Engineer: What surface does this nanobody cover on its target, a helix-turn-helix domain-containing protein from Flavobacteriaceae?

The target sequence is MQVICLESEALYQLVDKVVERIKEKKEVVQDKWLSPKEAMDILRITSKTTLQNLRDKDEIRFSQPTAKKVLYDRDSLYDYLERNAQNAS

The starting nanobody is QVQLQESGGGLVQAGGSLRLSCAASGISSSAPLDAWYRQTPGKQRERIAIIFSNGRTKYVDSVKGRFTISRDDAKNTMYLQMNSLIPEDTAVYYCNLAFIEEDGIRHFWGRGTQVTVSS

Folding the sequences together gives this model.
Amino acid sequence: MQVICLESEALYQLVDKVVERIKEKKEVVQDKWLSPKEAMDILRITSKTTLQNLRDKDEIRFSQPTAKKVLYDRDSLYDYLERNAQNAS
Amino acid sequence: QVQLQESGGGLVQAGGSLRLSCAASGISSSAPLDAWYRQTPGKQRERIAIIFSNGRTKYVDSVKGRFTISRDDAKNTMYLQMNSLIPEDTAVYYCNLAFIEEDGIRHFWGRGTQVTVSS
């Protein structure tokens, strides 16, 4: 019977790096980029034309990995709202 | 037509509390950003608290820890709970709703409610 002891700082460091990469990926996807529906819910708009106008005017940050898929930077939506509240007459 | 009505202002001694309300009518949905402002004579209106559609809030340093903004979407009403009031909080308080339209942001203002804090 052979007992194998696996005590390696390198192994623990590798596992930690893998966990860190998984957390970074998960955090970015869940915390930052929103679907069009999620963006419209935060902005309280019902028209995709209004959302398109915001993109066209560069008022909010978005990513378009394909011609048919658009994702929105969540923090940019809050920044847009806050910026425009500052300019309230 | 959108109308905002502030209430809850008045005279209060230092250290006291007030709760301001802002009732909105004529809206079909809650705004993506609600705010409270205050203004003293000779100064510009200062935004002191905001609340986003997801419940996130921000405050200016002078009221942080003492004031709490909240809203009740079912009643279309926003609140400002003001605790540990000091004479420097004396001002006219205004509520503001901001809506996104196709051609920009549209703001609606209340008439304001006076808050006076005596020493």

Analyst: It covers a largely hydrophobic patch formed by the target's Leu43, Ile45, Tyr78, Tyr80 and Leu81, along with charged Arg44 and Glu82 and the loop from Ala85 to Ala88. Every structure and outcome here comes from computed predictions of the interface rather than from measurement. Numbering is sequential along each chain.

Engineer: What does Phe52→Ile do in the nanobody's CDR2?

Analyst: Predicted affinity rises. Isoleucine keeps the ring's contacts with target Tyr78 and Leu81, and the binder's Ser53 now rests against target Ile42. A smaller hydrophobic side chain may let the loop settle closer. This mutant becomes the working design.

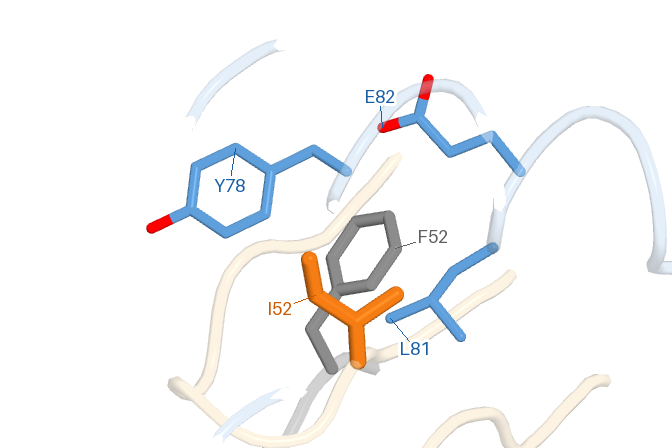
Phe52→Ile, with the old side chain gray, the new one orange, and target Tyr78, Leu81 and Glu82 blue. Dashes in these pictures mark polar contacts in a single prediction; only those that persist from model to model count as bonds in the text.

Engineer: And Pro32→Asn in CDR1?

Analyst: Predicted affinity falls sharply. Proline lies against target Leu43, Arg44 and Leu81, and the mutant cannot be placed reliably. A polar amide probably suits that mostly greasy spot poorly, so proline stays.

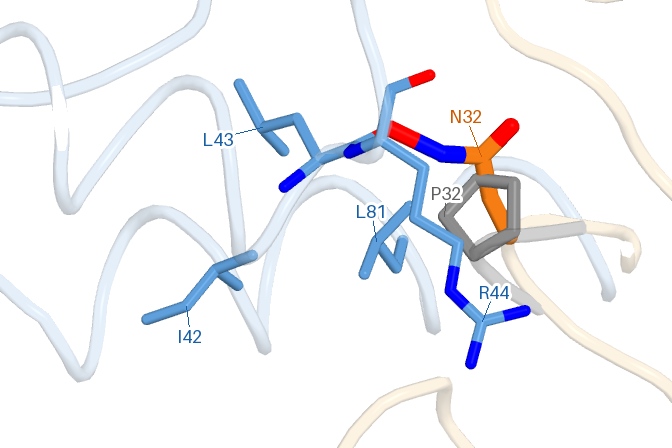
Pro32→Asn beside target Ile42, Leu43, Arg44 and Leu81.

Engineer: What about Ser30→Pro with Pro32→Tyr?

Analyst: The pair is predicted to be tolerated, without benefit, and is not kept. Position 30 loses its hydrogen bond to target Arg44, while tyrosine touches Arg44 and Leu81 but not Leu43. New salt bridges, from binder Asp73 to Arg44 and binder Arg56 to target Glu82, may compensate.

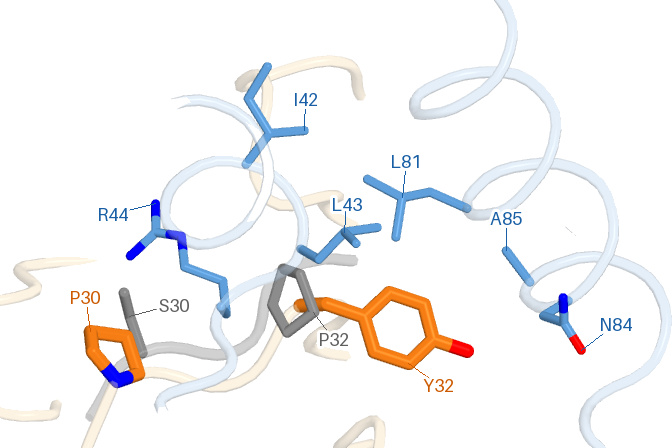
Ser30→Pro and Pro32→Tyr with target Leu43, Arg44, Leu81 and Ala85.

Engineer: How do Leu33→Lys and Ile50→Pro fare?

Analyst: This mutant is expected to be a much weaker binder, and has no dependable pose. In the starting complex, Leu33 meets target Leu81 and Ala85, and Ile50 meets Glu82. Burying a charge could be costly, as could proline in a strand, but the effects cannot be separated.

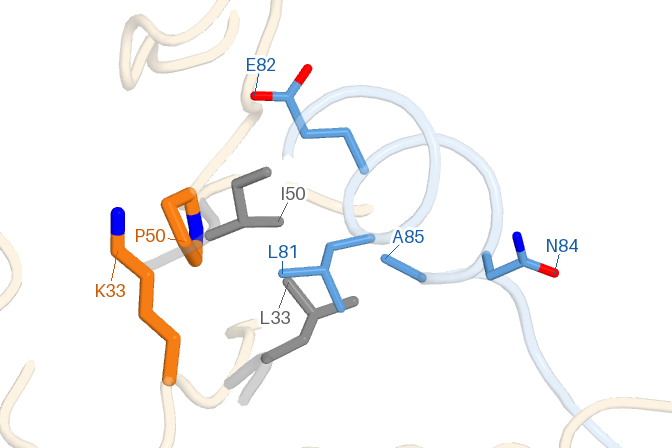
Leu33→Lys and Ile50→Pro, overlaid on the earlier pose near target Leu81, Glu82 and Ala85.

Engineer: Suppose CDR2 takes Ile52→Phe and Arg56→Ile.

Analyst: Predicted affinity decreases. Both positions still touch target Tyr78, but binder Ser53 loses its packing against Ile42 and its backbone hydrogen bond to Arg44. That fits a preference for isoleucine at 52, though the other mutation may contribute.

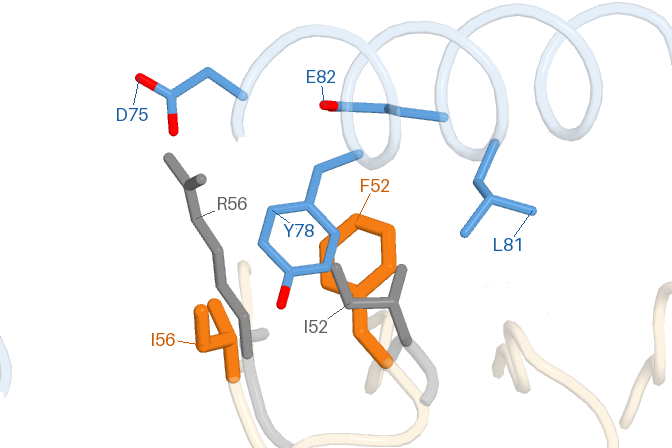
Ile52→Phe and Arg56→Ile near target Asp75, Tyr78, Leu81 and Glu82.

Engineer: And Arg56→Phe with Glu101→Leu in CDR3?

Analyst: The modelled interface deteriorates. Phenylalanine meets target Tyr78 as arginine does, and either residue at 101 only grazes target Thr50. Backbone hydrogen bonds from binder Ser53 to target Arg44 and binder Glu102 to target Asn53 disappear, which may matter, but neither mutation can be singled out.

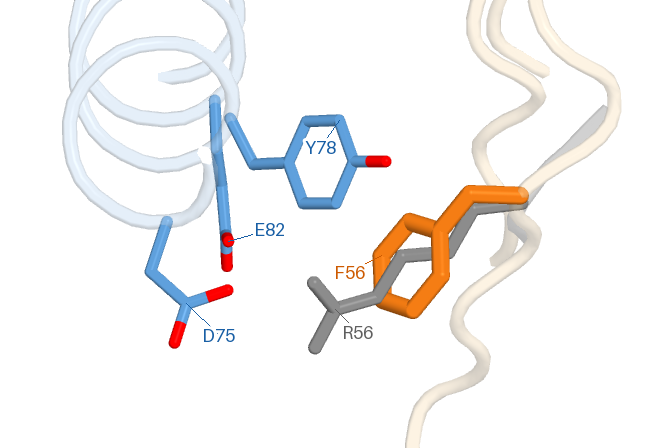
Arg56→Phe beside target Asp75, Tyr78 and Glu82.

Engineer: What follows from Ser53→Asp and Ile100→Arg?

Analyst: They are predicted to be severely damaging, leaving no trustworthy pose. Ser53 hydrogen-bonds to the backbone of target Ile42, while CDR3's Ile100 nestles among Leu43, Ile45, Tyr80 and Leu81. Aspartate could break that bond, and arginine would bring charge into a hydrophobic hollow.

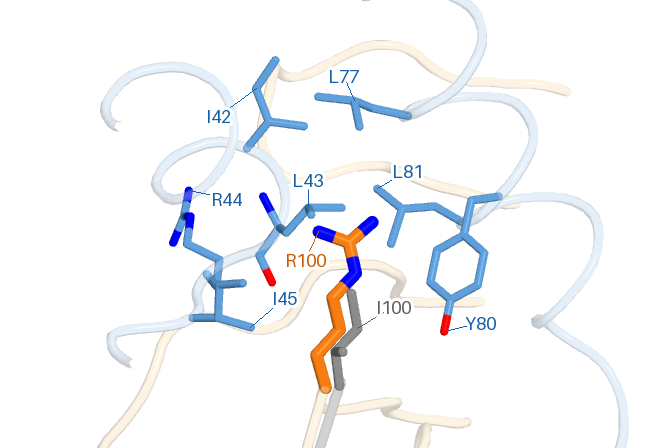
Ile100→Arg, overlaid on the earlier pose among target Leu43, Ile45, Tyr80 and Leu81.

Engineer: How about Arg56→Tyr with His107→Asn?

Analyst: Predicted affinity increases, and both join the working design. Tyrosine keeps the contact with target Tyr78, plausibly ring against ring. In CDR3, position 107 shifts its hydrogen bond from the backbone of target Asn84 to that of Ala85, and lets go of Ala88. Binder Asp73 also gains a salt bridge to Arg44. The credit belongs to the pair.

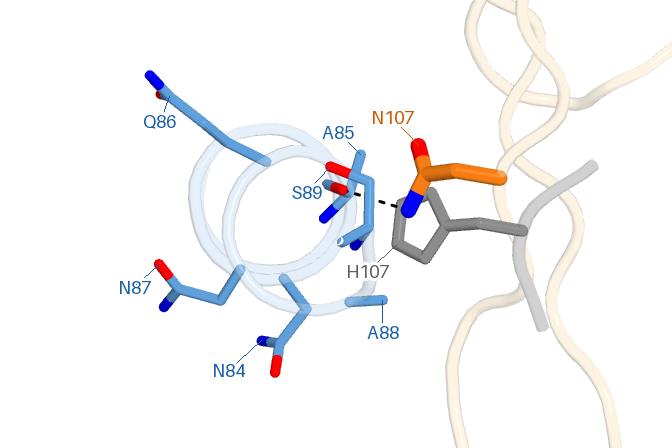
His107→Asn alongside the target stretch from Asn84 to Ser89.

Engineer: What happens with Ser30→Arg and Asn107→His?

Analyst: Predicted affinity falls. Histidine returns to the backbone of target Asn84, while target Arg44 loses both its hydrogen bond with Ser30 and its salt bridge with Asp73. Repulsion between the arginines is plausible, though the reversal at 107 may also cost something.

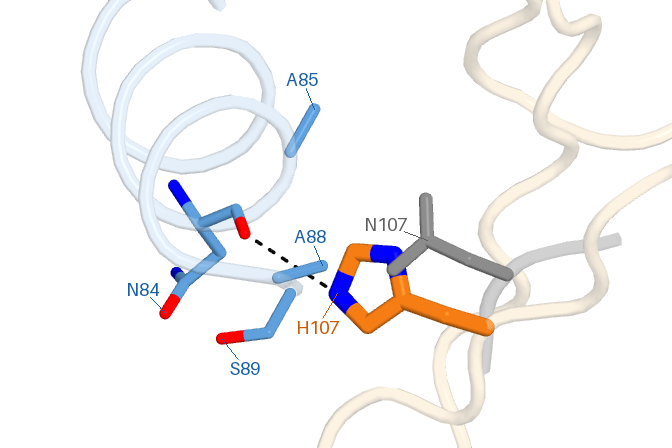
Asn107→His with target Asn84, Ala85, Ala88 and Ser89.

Engineer: And Leu33→Val alone, in CDR1?

Analyst: That is expected to give a weaker binder. Valine keeps target Leu81 but trades Glu82 for Ala85. The shorter side chain may fill the space less well, and leucine stays.

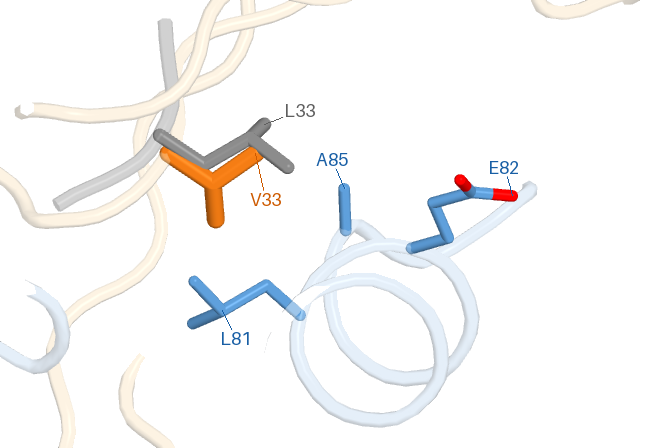
Leu33→Val facing target Leu81, Glu82 and Ala85.

Engineer: What does Pro32→Ala do next door?

Analyst: Predicted affinity is essentially unchanged, so proline remains. Alanine gives up target Arg44 but holds Leu43 and Leu81. Alongside the tyrosine and asparagine mutants, this suggests that nonpolar surface matters more here than proline's rigidity.

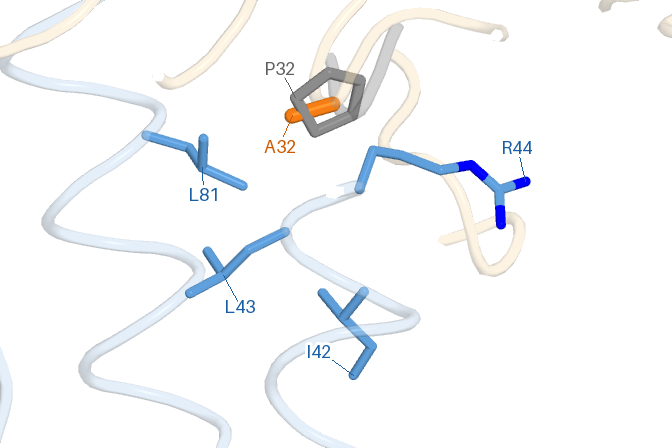
Pro32→Ala near target Ile42, Leu43, Arg44 and Leu81.

Engineer: How do Ser53→Ala and Tyr56→Thr fare in CDR2?

Analyst: The modelled interface deteriorates greatly, with no reliable placement. Alanine lacks the hydroxyl that bonds to the backbone of target Ile42, and threonine offers target Tyr78 much less surface than tyrosine does. Either loss, or both, could be responsible.

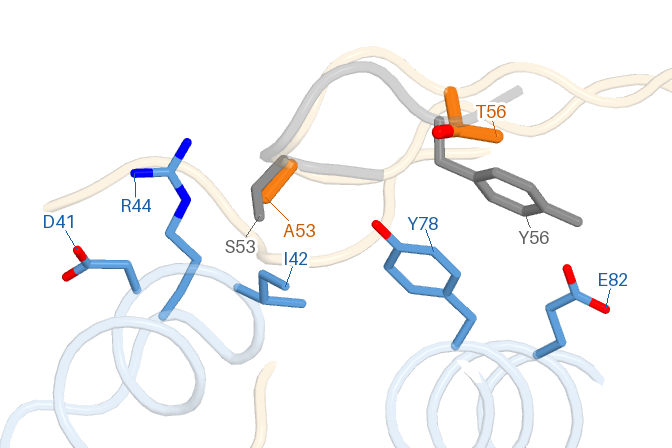
Ser53→Ala and Tyr56→Thr with target Ile42, Arg44, Tyr78 and Glu82.

Engineer: What about Leu33→Ile with Ile105→Met?

Analyst: The modelled interface improves, and the working design takes both. Ile33 reaches target Ala85 while keeping Leu81 and Glu82. In CDR3, methionine retains target Leu81 and Asn84 but leaves Tyr80. Fuller packing at 33 is a possible reason, although neither mutation appears alone.

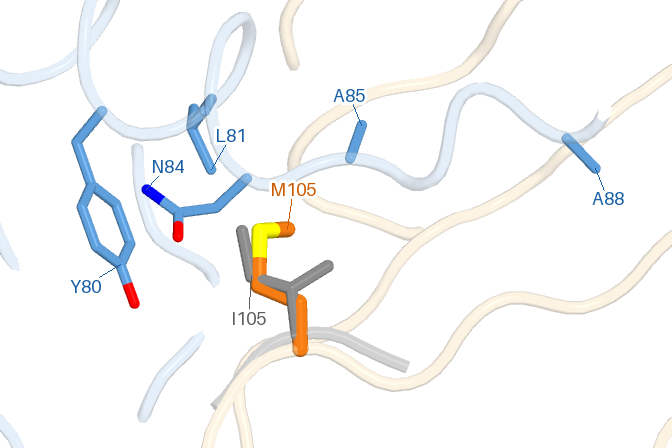
Ile105→Met beside target Tyr80, Leu81, Asn84 and Ala85.

Engineer: And Ala31→Gly in CDR1 with Lys58→Arg in CDR2?

Analyst: Predicted affinity holds steady, and neither is adopted. Position 31 hardly reaches target Arg44 either way, and arginine preserves lysine's salt bridge to target Glu82. Binder Ser30 loses its hydrogen bond while Asn107 gains one, perhaps balancing out.

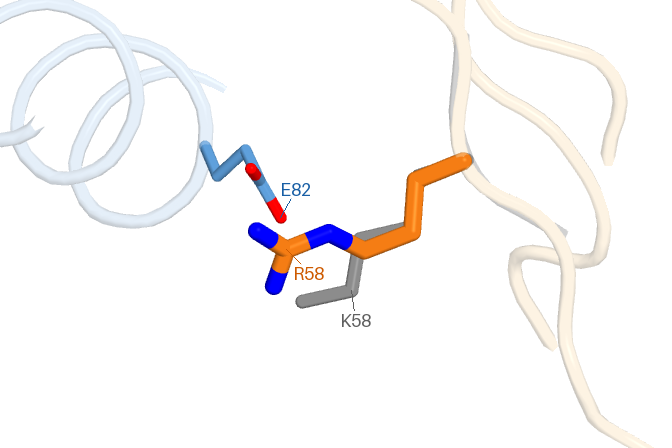
Lys58→Arg opposite target Glu82.

Engineer: What comes of Ser30→Thr and Ile100→Tyr?

Analyst: The pair is predicted to be damaging. Threonine keeps the hydrogen bond to target Arg44, although binder Asp73 loses its salt bridge there. Tyrosine retains target Ile45 and Tyr80 but exchanges Leu43 and Leu81 for Thr50 and Leu54, suggesting that the ring is too bulky for isoleucine's niche.

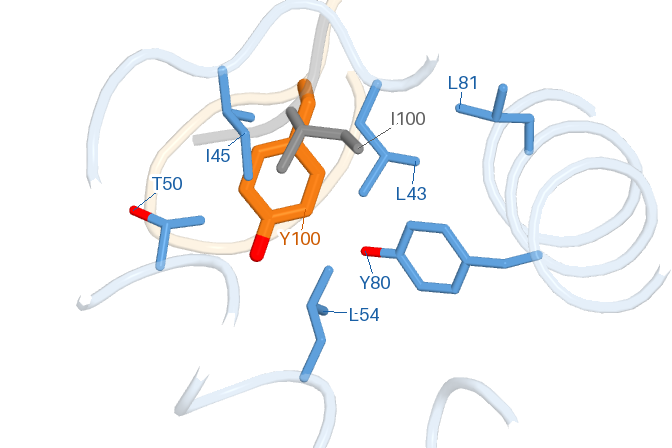
Ile100→Tyr among target Leu43, Ile45, Thr50, Leu54, Tyr80 and Leu81.

Engineer: And Lys58→Arg by itself?

Analyst: It is predicted to be tolerated, with no advantage, so lysine stays. The salt bridge to target Glu82 persists, and either positive side chain seems to serve.

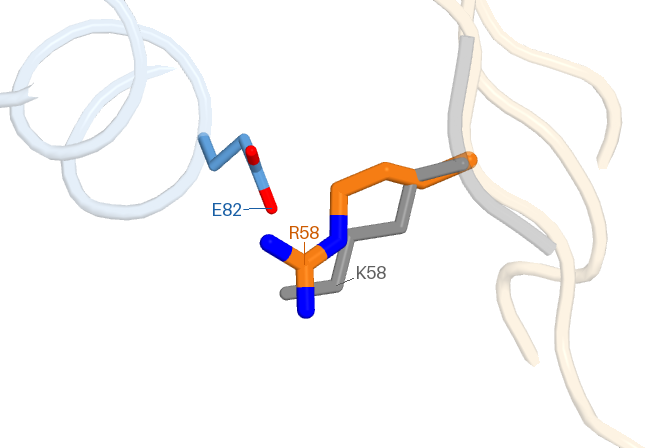
Lys58→Arg as a single mutation, with target Glu82.

Engineer: Which design comes out best overall?

Analyst: The one carrying Leu33→Ile, Phe52→Ile, Arg56→Tyr, Ile105→Met and His107→Asn. It is expected to be a much stronger binder than the start, with moderate confidence in its modelled interface.

Its sequence is QVQLQESGGGLVQAGGSLRLSCAASGISSSAPIDAWYRQTPGKQRERIAIIISNGYTKYVDSVKGRFTISRDDAKNTMYLQMNSLIPEDTAVYYCNLAFIEEDGMRNFWGRGTQVTVSS

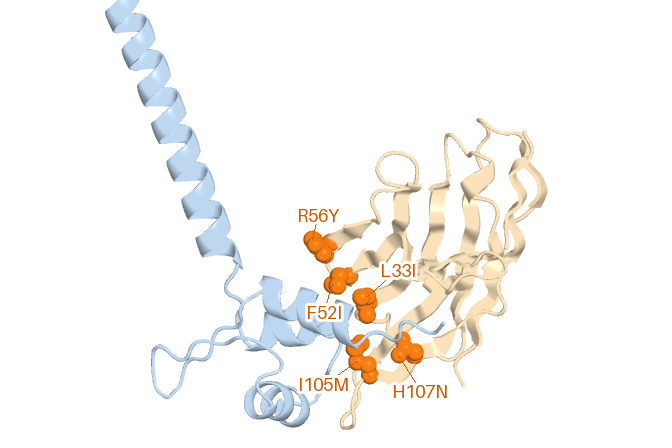
The whole final complex, with the target pale blue, the binder pale orange and side chains that differ from the start as orange spheres.

Engineer: So what does this target want from a binder?

Analyst: The predictions favor medium-sized hydrophobic side chains around target Leu81: isoleucine at binder positions 33, 52 and 100, with methionine at 105 as part of a paired change. Position 32 accepts proline or alanine. They also favor Tyr56 against target Tyr78, together with Asn107, which in the final model bonds to the backbone of target Gln86.

Around that core, the favored design keeps Ser53 for the backbone of target Ile42, Ser30 and Asp73 for target Arg44, and a positive residue at 58 for target Glu82.

The clearest things to avoid are asparagine at 32, valine at 33 and phenylalanine at 52. On the less certain evidence of paired mutations, the predictions also disfavor charge at 33, 53 or 100, arginine at 30, proline at 50, a bulky ring at 100, and trimming 53 and 56 together.